Designing an antibody Fv against a bacterial STAS domain-containing protein

Target sequence: MSHIERKDGVVTMKPGVDIVASQCVGLKKEFLEIINSGEKKISIDLSETEMIDSSGIGLLISIRNSLANNGGGEIELIHLSDDLRQLFKVMRLDNHFTIR

Starting heavy and light chains, each numbered sequentially: VH: EVQLQESGPSLVKPSQTLSLTCSVTGDSKSSKSLSWIRKFPGNKLEYMGYIGSSGNTHYHPSLKSRISITRDTSKNQHYLQLSSVTTEDTATYYCANYTADYWGEGTLVTVSA VL: DIVLTQSPATLSVTPGDSVSLSCRASQSVDRDLHWYQQKSHESPRLLIKYVDERVSGIPSRFSGSGSGTDFTLSINSVETEDFGMYFCQQRKNRPYTFGGGTKLEIK

Modelled complex:
Amino acid sequence: MSHIERKDGVVTMKPGVDIVASQCVGLKKEFLEIINSGEKKISIDLSETEMIDSSGIGLLISIRNSLANNGGGEIELIHLSDDLRQLFKVMRLDNHFTIR
Amino acid sequence: EVQLQESGPSLVKPSQTLSLTCSVTGDSKSSKSLSWIRKFPGNKLEYMGYIGSSGNTHYHPSLKSRISITRDTSKNQHYLQLSSVTTEDTATYYCANYTADYWGEGTLVTVSA
Amino acid sequence: DIVLTQSPATLSVTPGDSVSLSCRASQSVDRDLHWYQQKSHESPRLLIKYVDERVSGIPSRFSGSGSGTDFTLSINSVETEDFGMYFCQQRKNRPYTFGGGTKLEIK
């Protein structure tokens, strides 16, 4: 189960695992519960995530789209490793997420 | 709440293999990643290595030839093996999650002839 | 390896004093610098992550600052339960390393 913190109107969710195919079903459920509860600002803490595969990228895009469809803002990604920052830049995903 | 507990022998002879188990209990919010950290006499901490949620391991270079970190997810247990120990491996051994939000109680292992 | 040098090695203070503990890195660790407290006969406890992010449950008298190579842990009005060892840790580059610690003790 991921760690969830609510502070200053932002829900921070830490998956605590790599975001790969085997984890995506469970993670999708958790994110949709947050969105369906009416939260509009979501931050994803990637401090324990070393790898994100193609399924994981698809999940993050799906969640961003779900949040937008429910009137929310952009999804924020925090505490990325240098490797993940480079991955997002190379795949041009930095235009789809707020990366801090 | 998540609880970590180290277990294993408290005394090991030089040249033997030190084997420790970390048992994870309670509300598992976490990844399956786990770190091993040891504290030497004199209050020096060393990050020995970790096993990530996908099973990838990362070891301190000075230990790479002697260390093995593994896990059994069905038992919620992680294992540390350190081969060819010397008296300089005497330390308190801790398991902790990757970001070290929570730590085990630690177990003192003495390496003595 | 990134060496973290903590100073001073020992701080002797009276409860109510405010103190600053230094951690200096041999090369930039950006903001991947974390602070731990370890009291006698206890396991380490994470106080502050990523320079200045206080962990839930940590009193507001603890704060962190800095970036790159120079970092500070501040304790405003030290309380008796604060005495013990304080360590910084970097997780920018493998191997991850800890500083040598600062002992905070009663004067």

All structures and binding changes here come from computational prediction, not measurement.

1. Problem: Heavy Ser31 has no steady contact, light Tyr50 packs against target Ser47 and His79, and light Glu53 hydrogen-bonds to that histidine. Does heavy S31R + light Y50F + light E53L strengthen predicted binding? Solution: No, it weakens it, and no reliable pose emerges. Losing the bond to His79 may matter, but the replacements cannot be judged separately.

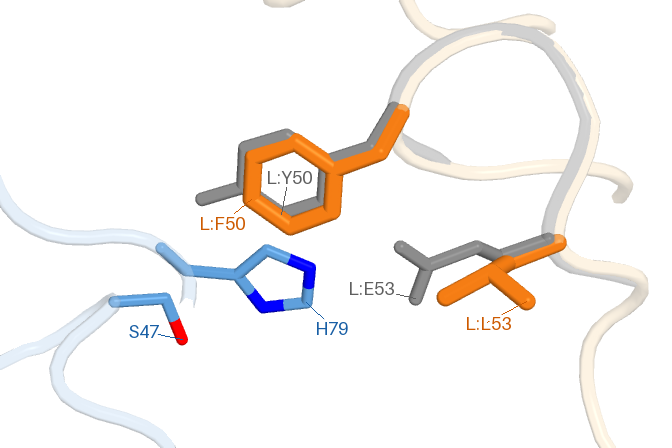
Light Y50F + E53L near target Ser47 and His79, with old side chains gray, new ones orange and target residues blue. Here and below, any dashes link polar atoms that lie close in one sampled model; the text goes by what most predictions agree on, which may be fewer bonds.

2. Problem: Heavy Ser54, in CDR-H2, hydrogen-bonds to target Asp18. Does S54G make the binder less effective in the model? Solution: Yes, and its placement becomes uncertain. Glycine has no hydroxyl to offer the carboxylate and may also loosen the loop.

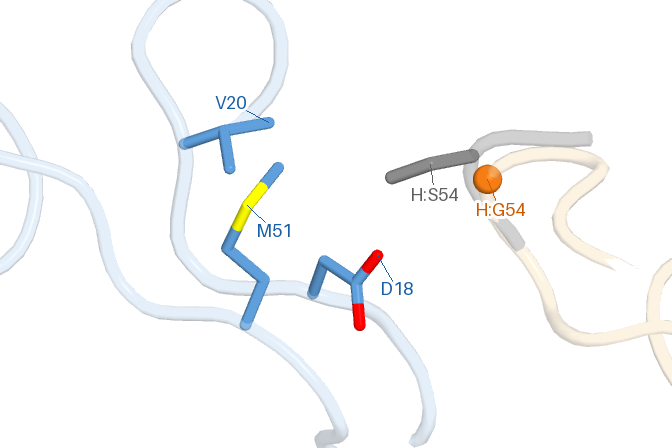
Heavy S54G with target Asp18, Val20 and Met51.

3. Problem: Neighbouring heavy Ser53 rests against target Val17 and hydrogen-bonds to the Asp18 backbone. Does S53I favour predicted binding or disfavour it? Solution: It disfavours it, leaving no dependable pose. Branched, nonpolar isoleucine probably fits poorly so close to the target's backbone.

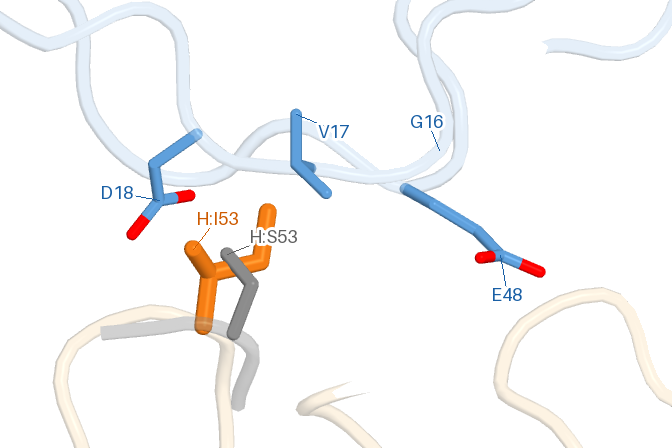
Heavy S53I with target Gly16, Val17, Asp18 and Glu48.

4. Problem: Heavy Tyr98, in CDR-H3, lies against target Ser47 and Glu48. Does Y98L reduce predicted binding? Solution: No, it increases it greatly, and this design becomes the parent, the best so far on which the next is built. Leucine touches only Glu48. The contacts do not explain the gain, though a smaller side chain may let the loop settle better.

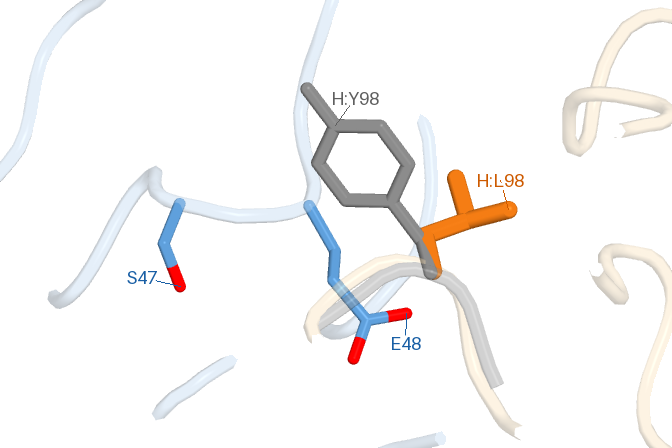
Heavy Y98L with target Ser47 and Glu48.

5. Problem: Heavy Tyr50 and Asn56 both hydrogen-bond to target Glu50, while light Tyr50 contacts target His79. How does heavy Y50R + heavy N56I + light Y50V change predicted affinity? Solution: It probably lowers it sharply, and the pose is uncertain. Arginine could in principle pair with glutamate, but two established bonding partners and a ring against His79 disappear together.

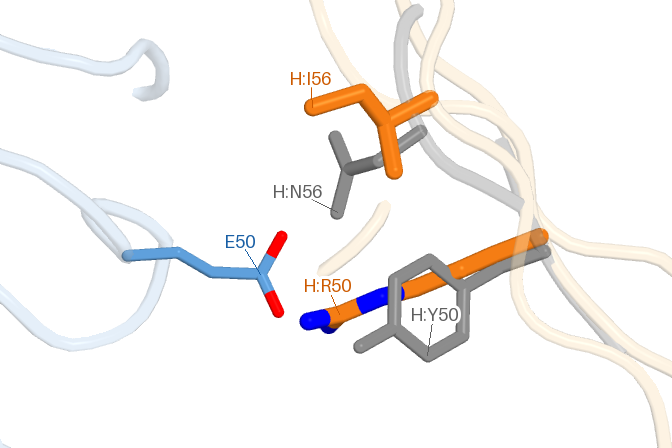
Heavy Y50R + N56I with target Glu50.

6. Problem: Light Tyr50, in CDR-L2, packs against target His79. Does Y50S alone strengthen the modelled hold on the target? Solution: No, binding gets much weaker, with no convincing pose. Serine keeps a hydroxyl, suggesting that the ring's reach and surface are what count.

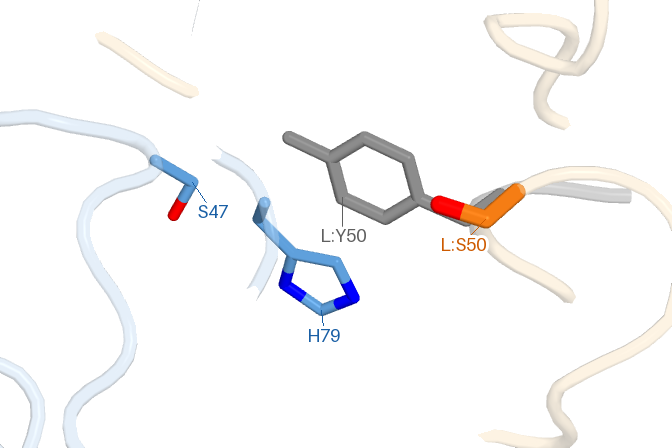
Light Y50S with target Ser47 and His79.

7. Problem: Heavy Gly52 grazes target Glu50, light Asp30 sits near the similarly charged target Asp82, and light Arg94 forms a salt bridge with Glu50. Does heavy G52S + light D30G + light R94K make the binder less effective in the model? Solution: No, more effective, and all three carry forward. Lys94 keeps the bridge, and heavy Ser52 and His58 gain hydrogen bonds to Glu50 while heavy Asn56 loses its own. Gly30 makes no steady contact. Added bonding and reduced repulsion could both contribute.

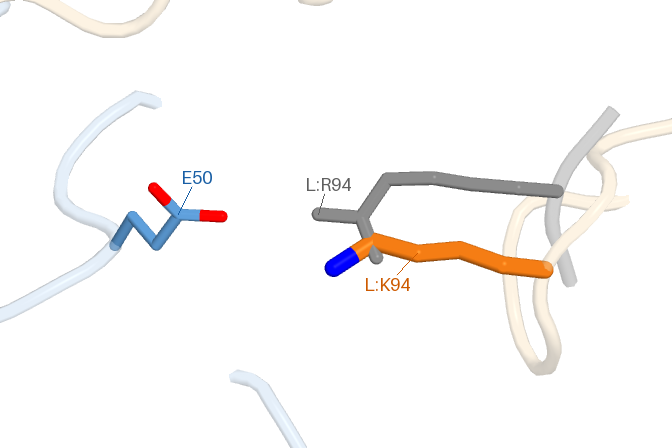
Light R94K with target Glu50.

8. Problem: Heavy Tyr50 and light Lys94 both engage target Glu50, and light Glu53 hydrogen-bonds to target His79. Does heavy Y50D + light E53Y + light K94R favour predicted binding or disfavour it? Solution: It strongly disfavours it, and no trustworthy pose is found. Aspartate beside Glu50 is a plausible culprit, since like charges repel, but it is not tested alone.

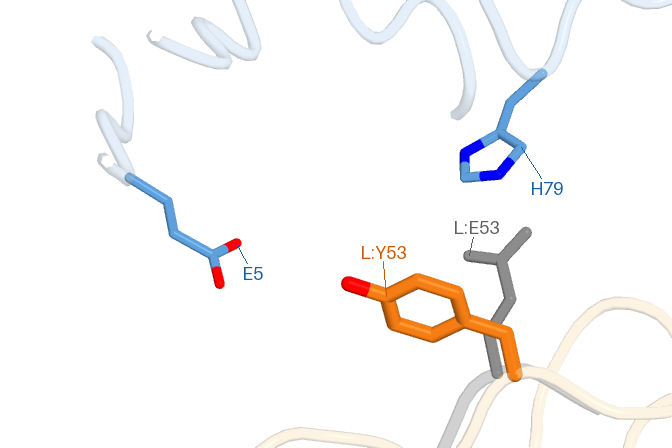
Light E53Y with target Glu5 and His79.

9. Problem: Heavy Asn56, in CDR-H2, now only brushes target Glu50. Does N56R reduce predicted binding? Solution: Yes, and the parent stays. Arginine packs against target Met51 instead of pairing with Glu50. Heavy Thr99 gains a hydrogen bond to target Lys14, but heavy His58 loses its bond to Glu50, so the longer side chain may disturb that network.

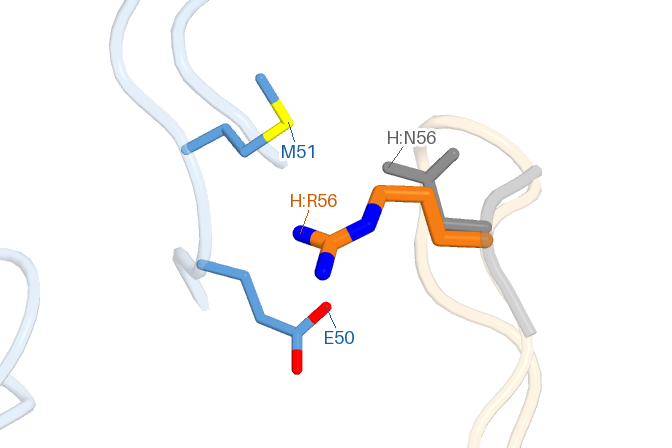
Heavy N56R with target Glu50 and Met51.

10. Problem: Heavy Asn56 again starts at the edge of target Glu50. How does N56D change predicted affinity? Solution: It probably lowers it substantially. Aspartate makes no steady contact. The heavy Thr99 bond to target Lys14 appears again, but heavy Ser54 and His58 lose bonds to target Asp18 and Glu50. Repulsion is plausible, although the arginine result suggests neutral asparagine suits this spot better than either charge.

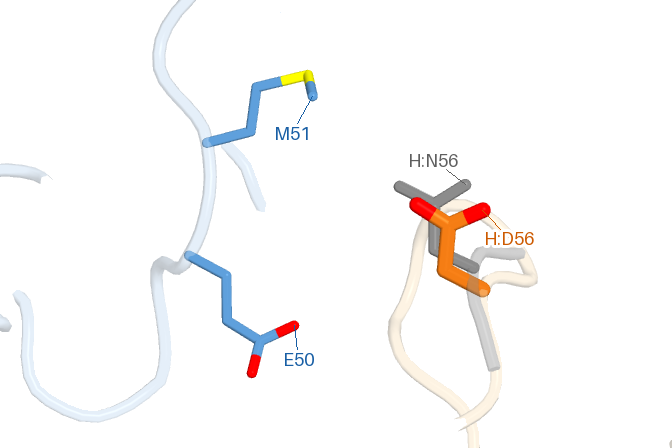
Heavy N56D with target Glu50 and Met51.

11. Problem: Light Lys92, in CDR-L3, packs against target Asp82 and forms a salt bridge with it. Does K92R strengthen predicted binding? Solution: No, binding gets weaker. Arginine keeps both interactions, so the contacts leave the loss unexplained.

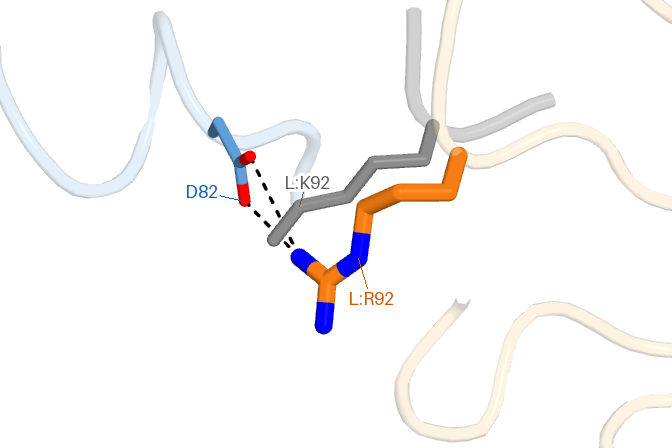
Light K92R with target Asp82.

12. Problem: Heavy Ser52 hydrogen-bonds to target Glu50, heavy Leu98 touches target Glu48, and heavy Thr99 bonds to Glu48 while packing against it and Ser47. Does S52R + L98T + T99R make the binder less effective in the model? Solution: Yes, far less, and it has no settled pose. Two arginines may overcrowd these sites despite the nearby acids, though no single replacement can be blamed.

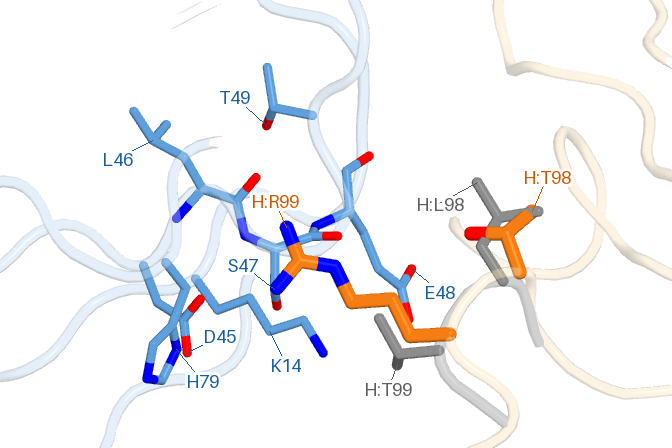
Heavy T99R + L98T with target Lys14, Asp45 through Thr49, and His79.

13. Problem: Light Tyr50 lies against target Ser47 and His79 in the current parent. Does Y50T favour predicted binding or disfavour it? Solution: It disfavours it heavily, with no reliable placement. Like serine, threonine is probably too short to stand in for the ring.

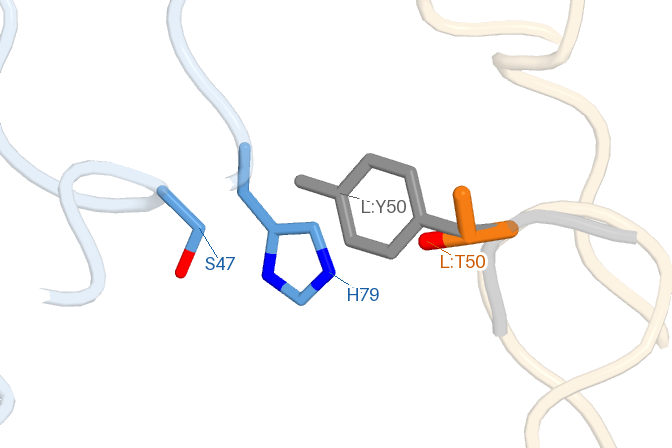
Light Y50T with target Ser47 and His79.

14. Problem: Heavy Ser54 hydrogen-bonds to target Asp18 through both backbone and side chain. Does S54K reduce predicted binding? Solution: Yes, greatly. Lysine only skims target Asp18 and Met51, contacts around target Met1 rearrange, and heavy His58 and light Lys94 lose their bonds to target Glu50. Together with the glycine result, this suggests that Asp18 prefers a short, well-placed hydrogen-bond donor.

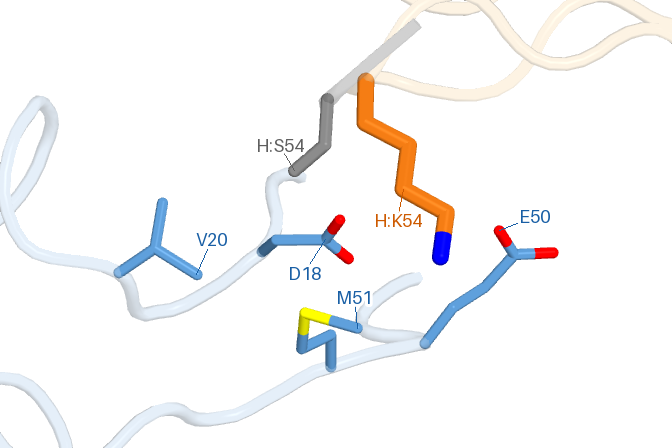
Heavy S54K with target Asp18, Val20, Glu50 and Met51.

15. Problem: Heavy Thr99, in CDR-H3, contacts target Ser47 and Glu48 and hydrogen-bonds to the latter. How does T99S change predicted affinity? Solution: It probably raises it, giving a new parent. Serine bonds to target Lys14 and Glu48, with a further backbone bond to Glu48, and heavy Asp27 gains a bond to the target Met1 backbone. Dropping the methyl group may let the hydroxyl sit better.

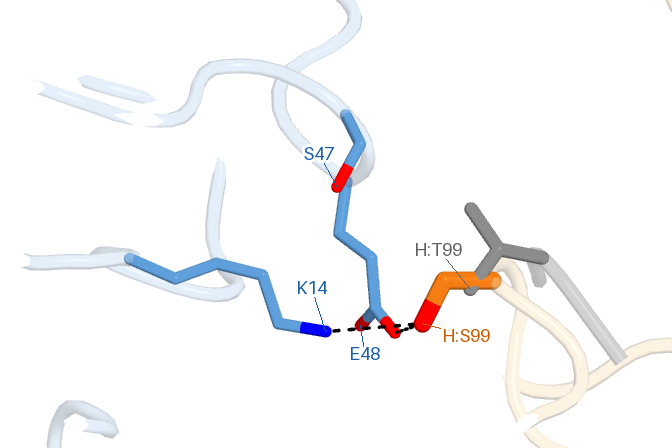
Heavy T99S with target Lys14, Ser47 and Glu48.

16. Problem: Heavy Lys29, in CDR-H1, packs against target Met1 and Val17, hydrogen-bonds to Ser2 and the Pro15 backbone, and forms a salt bridge with Glu30. Does K29V strengthen predicted binding? Solution: Yes, and valine is kept. It touches only Met1, which heavy Asn97 now also contacts, while heavy Asp27 loses its bond. Fewer contacts do not readily explain a gain, but lysine's bonds may not have repaid the cost of shedding water and immobilising its long side chain.

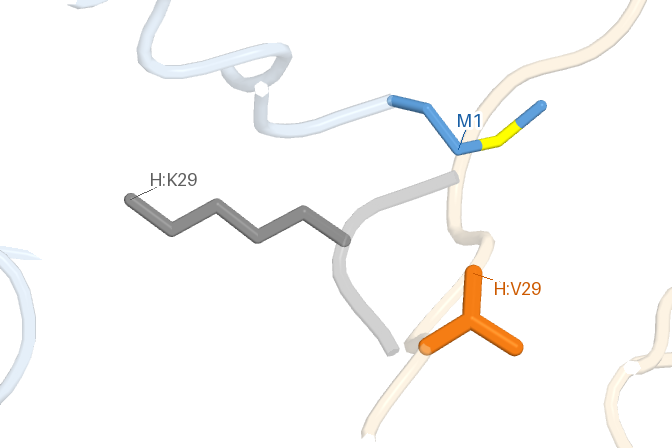
Heavy K29V with target Met1.

17. Problem: Light Lys49, a framework residue, lightly touches target Asp45 and His79. Does K49Y make the binder less effective in the model? Solution: Yes, much less, and the pose becomes unreliable. Its slight contacts explain little; the charge may complement Asp45, or tyrosine may crowd the neighbouring loop.

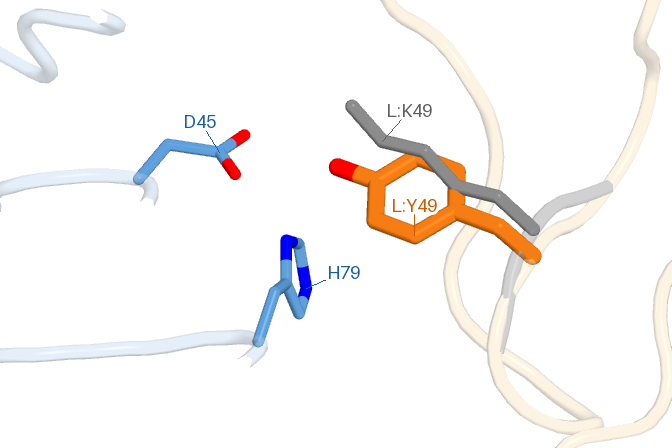
Light K49Y with target Asp45 and His79.

The best design overall is design 16, carrying heavy K29V + G52S + Y98L + T99S and light D30G + R94K. It is predicted to bind far better than the starting antibody, with a confidently modelled interface.

Final sequences: VH: EVQLQESGPSLVKPSQTLSLTCSVTGDSVSSKSLSWIRKFPGNKLEYMGYISSSGNTHYHPSLKSRISITRDTSKNQHYLQLSSVTTEDTATYYCANLSADYWGEGTLVTVSA VL: DIVLTQSPATLSVTPGDSVSLSCRASQSVGRDLHWYQQKSHESPRLLIKYVDERVSGIPSRFSGSGSGTDFTLSINSVETEDFGMYFCQQRKNKPYTFGGGTKLEIK

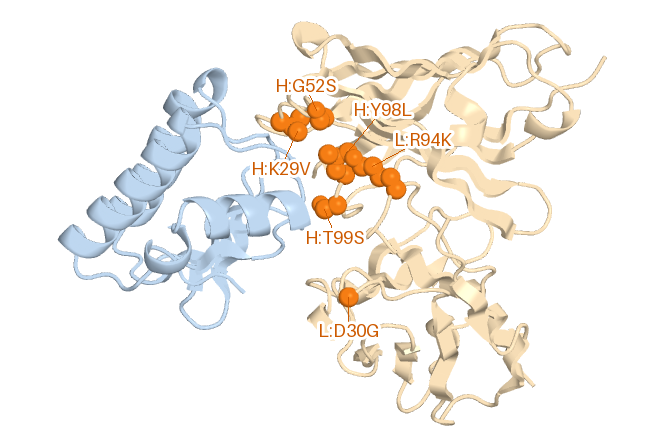
The final complex, with the target pale blue, the binder pale orange and side chains that differ from the start as orange spheres.

The predictions favour meeting this target's acidic loops with neutral hydrogen-bond donors, often small ones. Target Asp18 takes heavy Ser53 and Ser54, and target Glu50 takes heavy Tyr50, Ser52 and His58, with neutral Asn56 nearby. Target Glu48 suits heavy Asn97 and Ser99, with leucine at heavy 98, while Ser99 and heavy Asp101 engage target Lys14.

Around target His79, the preferred arrangement is a ring at light 50, flanked by light Lys49 and Glu53. Target Asp82 pairs better with lysine than arginine at light 92, and target Met1 suits compact, nonpolar valine at heavy 29.

The predictions argue against shrinking light Tyr50 to a small polar residue, replacing the serines facing Asp18, or putting a charge at heavy 56. Above all, they discourage adding long positive side chains simply because the target surface is acidic.